The target is a YhcG N-terminal domain-containing protein from Bacteroidota, and the sequence used here may be just one domain of it. Its binding site is a mostly helical surface where aromatic and aliphatic side chains lie beside polar and positively charged ones.

Target sequence: MGEINHILFQEVSQIIEQGKKQVVAQVNTTLTLVYWQVGFRINADILNNERATYGKEVVSQLAKALSEKYGKSFGVSNLRRMMQFADVFSDFQIVAPVARQLSWYCFIILMPINRIVERT

Starting binder: MPNLTKKEAKGLLLILIMRGTSGDASPEELKAIKKMVRAVGKQFKELVKNSDDPDDKDVLKQVEEFLN

Predicted structure:
């Protein structure tokens, strides 16, 4: 009973884990696109303003408000990284497939590999 | 680790560092993030070995600061 069910347990477990990977990959894809859109919108706002200090002012002001509402993900350093990320992939049509690929790499590392790697 | 382009590696490092500094990562997730940043960072360093682009150097500095 138990030994034969060992193979069934492995196959059913793989189905479950594959489903979990898909859910996490989708969340990561969405979050990556949010980060890109935030960075892109901030970059566009700065480009439309001619004052030399405006970019520093707007990022600082946004980070204070956004971090209070949404948490540490939207502090000054991460907002600047979102802006960098949007500069790397300057076309939204290109970023969508890249976001899925990058999120899949993050998913592979963070969920099932993390459980395997942390057995020690 | 797949062979990444420079853009893919840079983008992935920025995403991983953002996730690692969010405060929402568990110790186990942070350890996995650091392992990935280390691996991708090594590949990125090779890809930009001869680059004079300040942005490439800035990303390398962010990697070093994140990993300590």
């Amino acid at each position: 009973m138990g030994e034969i069910n060992h193979i069934l347990f492995q196959e059913v477990s793989q189905i479950i884990e594959q489903g979990k990977k898909q859910v996490v990959a989708q969340v990561n894809t969405t979050l990556t696109l949010v980060y890109w859109q935030v960075g892109f919108r901030i970059n566009a706002d700065i480009l439309n303003n001619e004052r030399a200090t405006y970019g520093k002012e707007v990022v600082s002001q946004l980070a204070k408000a956004l971090s209070e509402k949404y948490g540490k993900s939207f502090g000054v350093s991460n907002l600047r990284r979102m802006m960098q990320f949007a500069d790397v992939f300057s076309d939204f049509q290109i970023v969508a497939p890249v976001a899925r690929q990058l999120s899949w790499y993050c998913f592979i590392i963070l969920m099932p590999i993390n459980r395997i790697v942390e057995r020690t | 680790m797949p062979n990444l382009t420079k853009k893919e590696a840079k983008g992935l490092l920025l995403i991983l560092i953002m996730r690692g500094t969010s405060g929402d990562a568990s110790p186990e997730e942070l350890k996995a993030i650091k392992k990935m940043v280390r691996a991708v960072g090594k590949q990125f360093k090779e890809l930009v070995k001869n680059s004079d682009d300040p942005d490439d150097k800035d990303v390398l500095k962010q990697v070093e600061e994140f990993l300590n």

The binder is a 68-residue minibinder with three helices. Helix 1 makes most of the contacts, lying against target residues that include Tyr35, Arg81, Phe85 and Leu102, while helices 2 and 3 make smaller patches. All structures and binding outcomes described here come from computational prediction rather than measurement. Each trial edits the template, meaning the best design so far, and is compared with it.

## Trial 1: Thr21Asp

Thr21Asp is predicted to be advantageous and becomes part of the template. At the end of binder helix 1, threonine hydrogen bonds to the target's Asn78, whereas aspartate forms a salt bridge with the target's Arg81. Pairing opposite charges plausibly explains the gain, though new links elsewhere may contribute: binder Glu8 to target Gln101, and binder Glu29 to target Arg115.

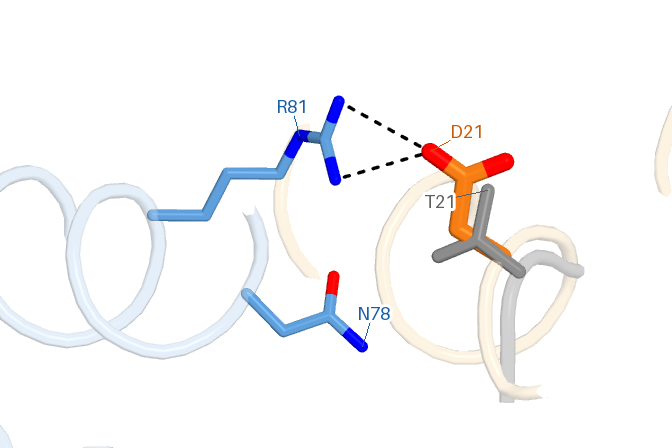
Thr21Asp with target Asn78 and Arg81, showing the old side chain in gray, the new one in orange and the target's residues in blue. The close-ups each come from a single predicted structure, whose polar contacts are dashed; some don't hold up in repeat predictions, and the text doesn't count them.

## Trial 2: Gly11Pro

Gly11Pro comes out far behind in the prediction, so glycine stays. This helix 1 glycine only grazes the target's Phe85, Phe89 and Leu102. Proline presses against them, but binder Lys7 loses its hold on target Val88 and Phe89, and binder Glu8 loses its hydrogen bond. Proline lacks the backbone NH that a helix relies on, so it probably distorts helix 1, and its ring may also crowd a close approach.

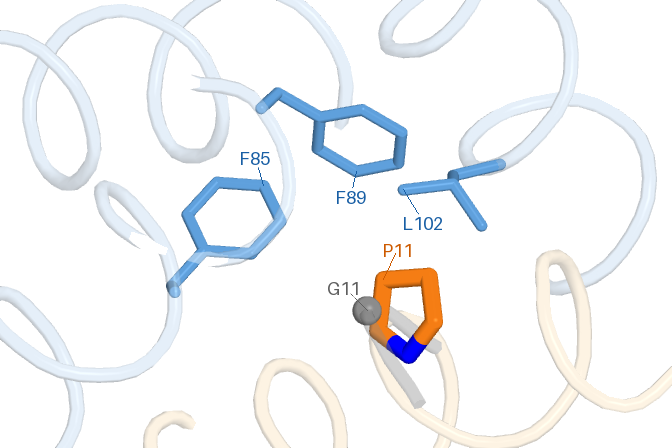
Gly11Pro beside the target's Phe85, Phe89 and Leu102.

## Trial 3: Met18Ile

Met18Ile is predicted to strengthen binding and is carried forward. Both residues sit in helix 1 against the target's Tyr35, Asn78, Arg81 and Met82, with a backbone hydrogen bond to Asn78. Nearby, binder Ile15 gains contact with Tyr35, while the polar links from binder Glu8 and Glu29 disappear. Isoleucine is shorter and less flexible than methionine, and may let this hydrophobic patch settle more snugly.

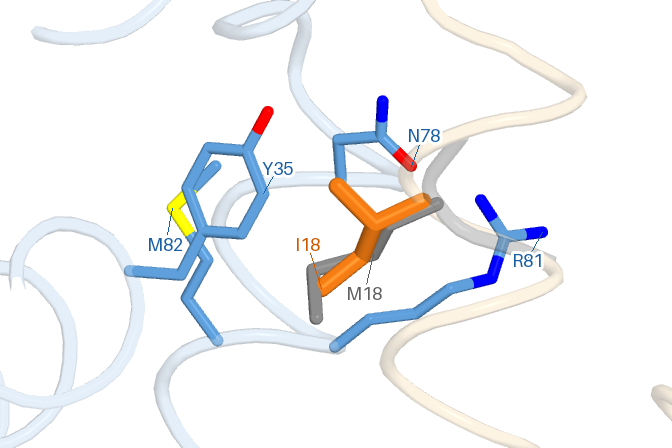
Met18Ile among target residues Tyr35, Asn78, Arg81 and Met82.

## Trial 4: Leu14Ala

Leu14Ala is predicted to be severely damaging and is dropped. Leucine reaches from helix 1 to the target's Arg81, Gln84 and Phe85. With alanine, the binder cannot be placed reliably on the target, so there are no new contacts to inspect. A methyl group is probably too small to replace leucine's packing at the center of the interface.

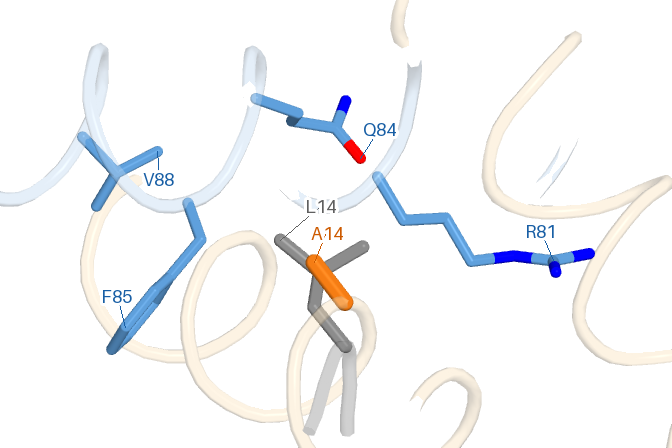
Leu14Ala with the target's Arg81, Gln84, Phe85 and Val88.

## Trial 5: Ser22Ala

Ser22Ala comes out about level in the prediction, leaving the template unchanged. In the loop after helix 1, either residue rests against the target's Ser73, which suggests that the binder's hydroxyl is dispensable here. An added contact between binder Leu12 and target Cys106 brings no evident benefit.

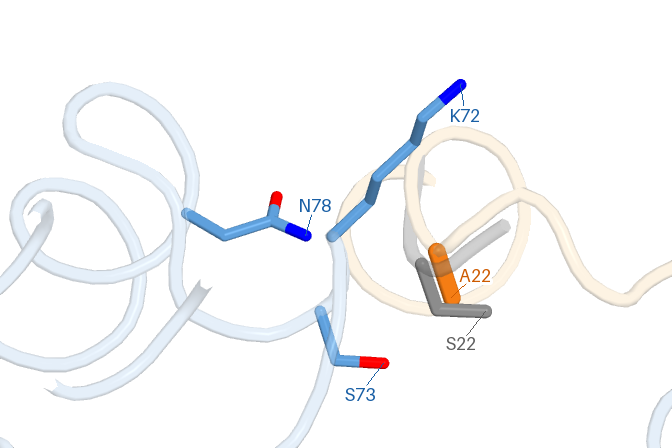
Ser22Ala near target Lys72, Ser73 and Asn78.

## Trial 6: Glu8Gln

Glu8Gln is predicted to be tolerated, without a gain that would earn it a place. Glutamate, early in helix 1, only brushes the target's Phe89, Gln101 and Leu102, while glutamine hydrogen bonds to Gln101. Binder Arg19 also meets target Tyr35, and binder Glu29 regains its salt bridge. Such polar contacts may be worth little more than the interactions with water that they replace.

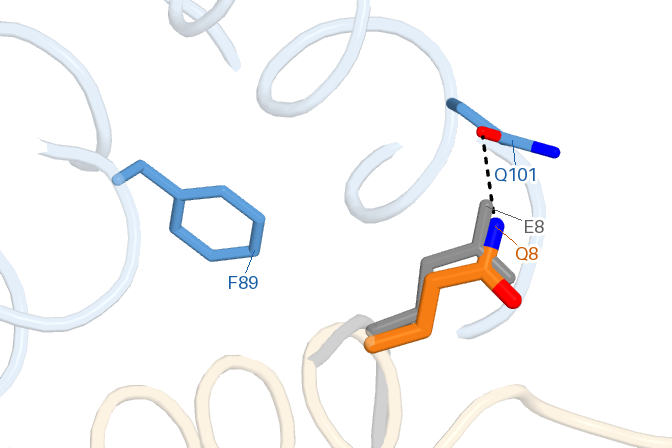
Glu8Gln alongside the target's Phe89 and Gln101.

## Trial 7: Pro2Ser

Pro2Ser leaves predicted binding about the same, and the template keeps proline. In the binder's N-terminal loop, proline lies against the target's Tyr105, which serine scarcely reaches. That contact appears to contribute little.

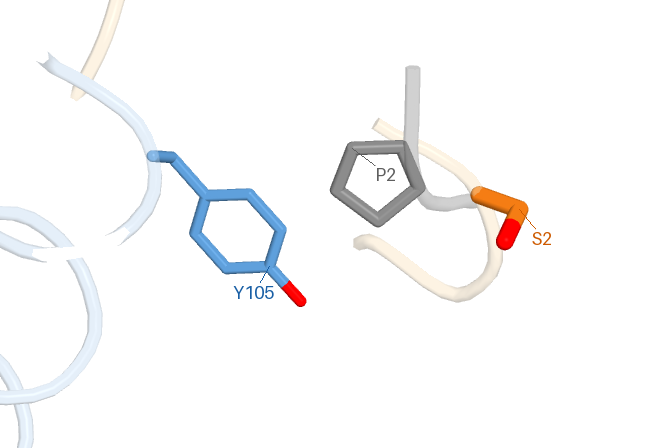
Pro2Ser next to target Tyr105.

## Trial 8: Ser22Asn

The prediction for Ser22Asn is neutral, so serine remains. Asparagine preserves the loop's contact with the target's Ser73 and adds a hydrogen bond to it. Binder Leu12 and Arg19 also pick up target Cys106 and Tyr35, respectively. With serine, alanine and asparagine faring alike, side-chain hydrogen bonding seems unimportant at this position.

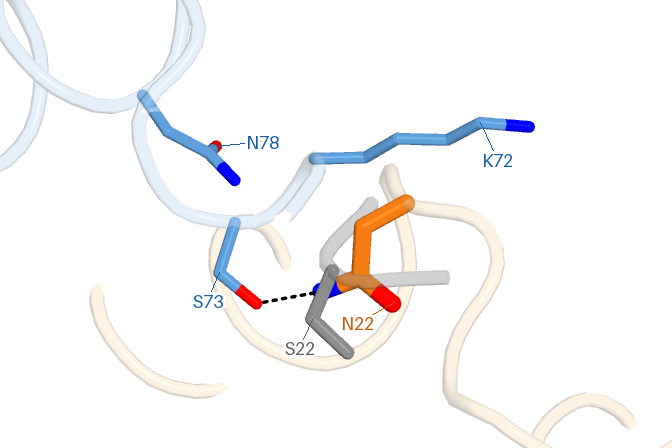
Ser22Asn with target residues Lys72, Ser73 and Asn78.

## Trial 9: Asp55Ser

Asp55Ser comes out neither ahead nor behind in the prediction and is not kept. The helix 3 aspartate hydrogen bonds to the target's Gln84, whereas serine makes only glancing contact. Binder Asp58 and Gln62 also bond to Gln84 and may cover the loss, as may new packing of binder Arg19 against target Tyr35 and Leu110.

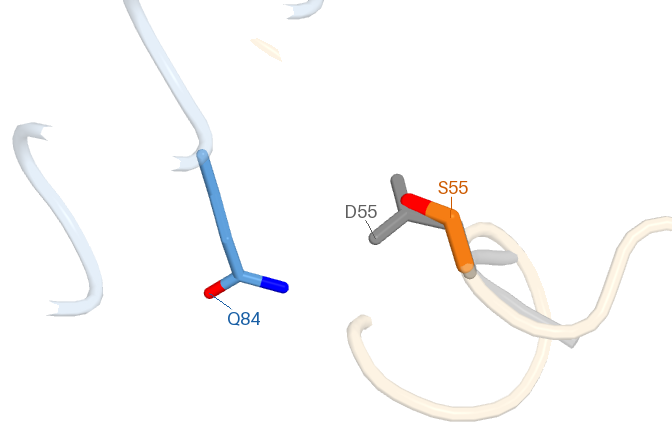
Asp55Ser beside the target's Gln84.

## Trial 10: Ile18His

Ile18His is predicted to weaken binding greatly, and isoleucine stays. Isoleucine nestles among the target's Tyr35, Asn78, Arg81 and Met82, but the histidine variant yields no trustworthy bound arrangement. Since methionine and isoleucine both fit, the likely problem is a rigid, polar ring in a space suited to nonpolar chains.

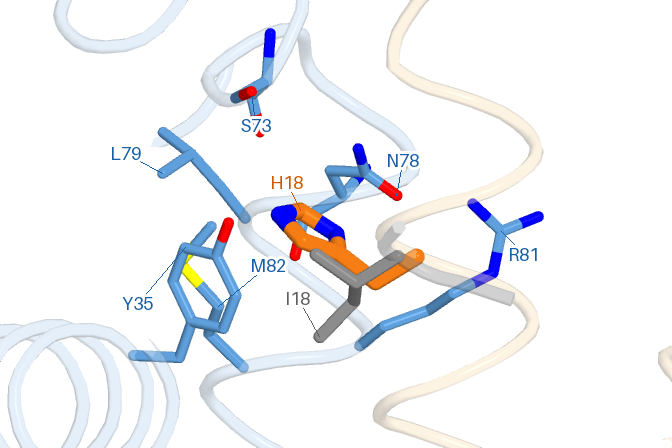
Ile18His laid onto the earlier design's pose, with target residues including Tyr35, Asn78, Arg81 and Met82.

## Trial 11: Leu4Phe

Leu4Phe is predicted to be tolerated but no better, so the template stands. Both side chains reach from the N-terminal loop to the target's Tyr105, and other contacts are unchanged. Offering that tyrosine an aromatic partner apparently adds nothing.

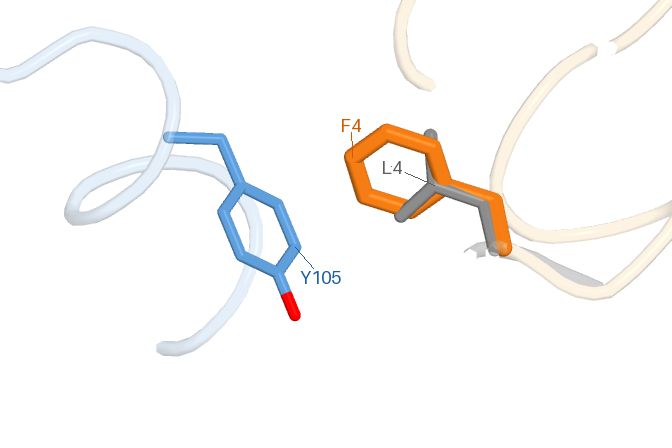
Leu4Phe with target Tyr105.

## Trial 12: Pro2Ala

With Pro2Ala the prediction is essentially unchanged, and the edit is set aside. Alanine maintains proline's contact with the target's Tyr105, and the salt bridge from binder Glu29 to target Arg115 returns. Together with the serine result, this suggests that the binder's N-terminus does not depend on proline's ring.

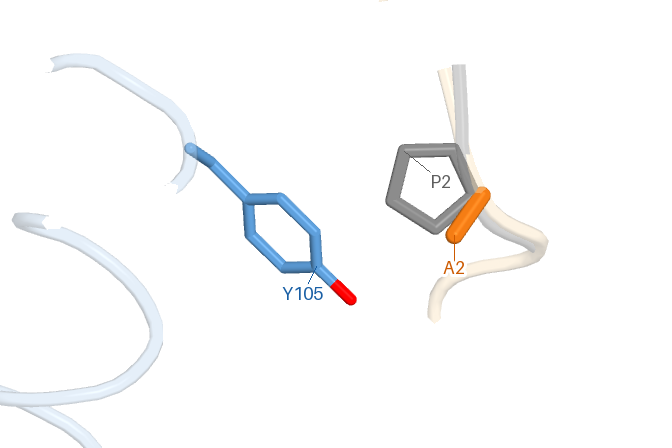
Pro2Ala near the target's Tyr105.

## Trial 13: Arg19Tyr

Arg19Tyr comes out behind in the prediction and is discarded. Arginine, late in helix 1, hydrogen bonds to the target's Asn28. Tyrosine bonds to the Asn28 backbone and to target Thr32, and leans on target Tyr35, which loses its contact with binder Ile15. The ring may make its contacts at the expense of better packing next door, or arginine's charge and flexibility may be missed.

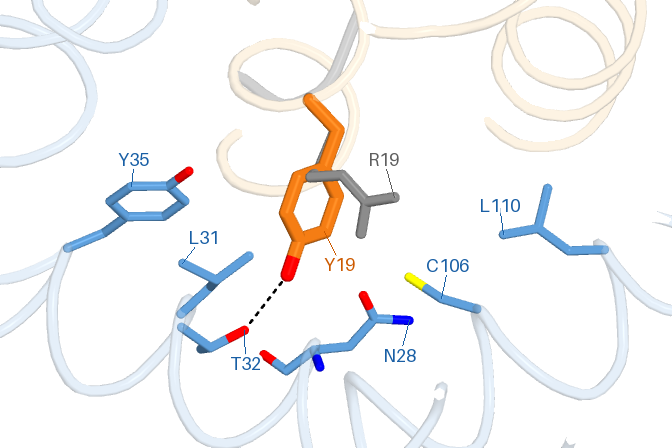
Arg19Tyr amid target residues including Asn28, Thr32 and Tyr35.

## Trial 14: Leu16Val

Leu16Val has no clear effect on predicted binding, and leucine is retained. In this template, either helix 1 side chain merely skims the target's Cys106, so there is probably little packing to lose by shortening it.

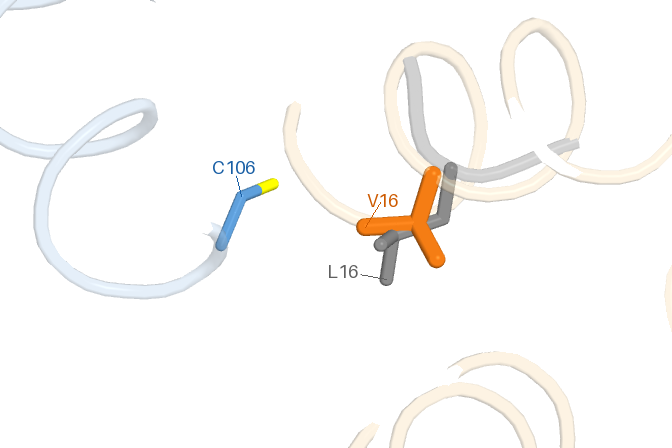
Leu16Val beside target Cys106.

## Trial 15: Lys10Arg

Lys10Arg is predicted to be damaging, so lysine stays. Both residues extend from helix 1 onto the target's Val88. Elsewhere, binder Asp55 loses its hydrogen bond to target Gln84, and binder Arg19 gains target Tyr35 and Leu110. Those same shifts are harmless with Asp55Ser, so the contacts do not explain this result.

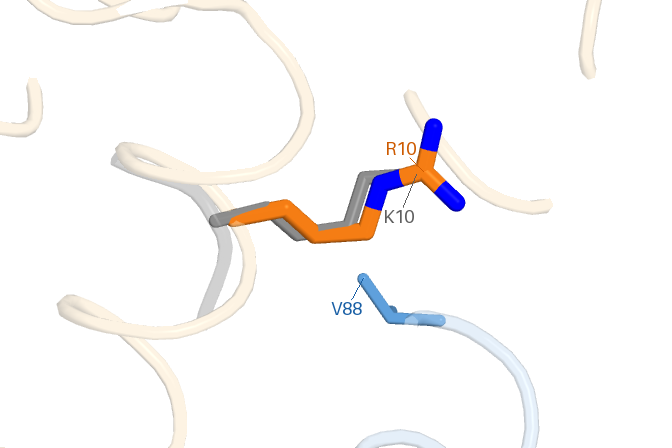
Lys10Arg with the target's Val88.

## Trial 16: Leu12Ala

Leu12Ala comes out ahead in the prediction and joins the template. Leucine in helix 1 contacts the target's Leu102 and Tyr105, while alanine keeps only Leu102, and binder Leu4 also lets go of Tyr105. In exchange, binder Ile15 and Leu16 reach target Phe107, and binder Arg19 meets target Tyr35. Removing bulk may allow the neighboring side chains to seat better.

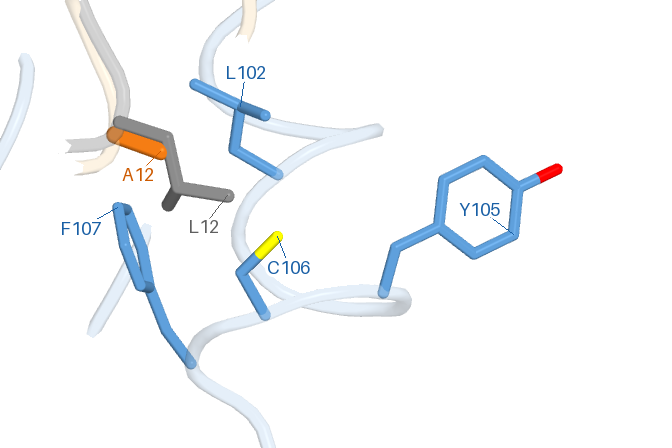
Leu12Ala with target Leu102, Tyr105, Cys106 and Phe107.

## The final design

The best design combines Leu12Ala/Met18Ile/Thr21Asp. It comes out far ahead of the starting binder in the prediction, with a confidently modelled interface.

Final sequence: MPNLTKKEAKGALLILIIRGDSGDASPEELKAIKKMVRAVGKQFKELVKNSDDPDDKDVLKQVEEFLN

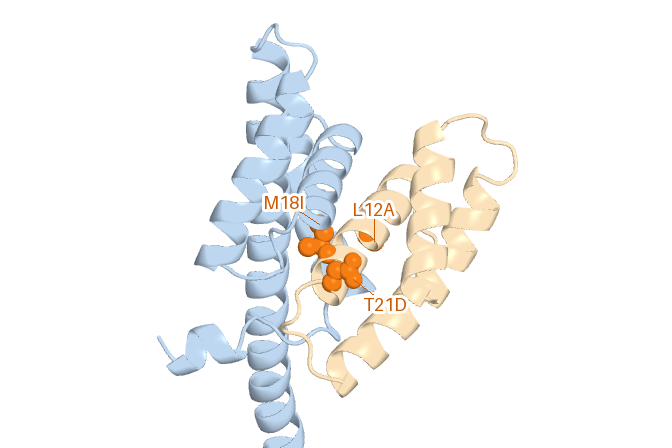
The whole final complex, with the target in pale blue, the binder in pale orange and the side chains changed by Leu12Ala/Met18Ile/Thr21Asp as orange spheres.

## What this target wants

The predictions favor a closely fitting hydrophobic face on binder helix 1. Its clearest anchors are Leu14, against target Arg81, Gln84 and Phe85, and position 18, against target Tyr35 and Met82, where isoleucine outdoes methionine. Binder Ile15 packs alongside them, though it is never edited. Around these anchors, the favored residues are small ones at positions 11 and 12, glycine and alanine, and an aspartate at 21 to pair with target Arg81.

Binder positions 2, 4, 8, 16, 22 and 55 accept the substitutions tried, and extra hydrogen bonds from 8 or 22 bring no predicted gain. The predictions argue against proline at 11, trimming Leu14 to alanine and histidine at 18, and less strongly against tyrosine for Arg19 and arginine for Lys10.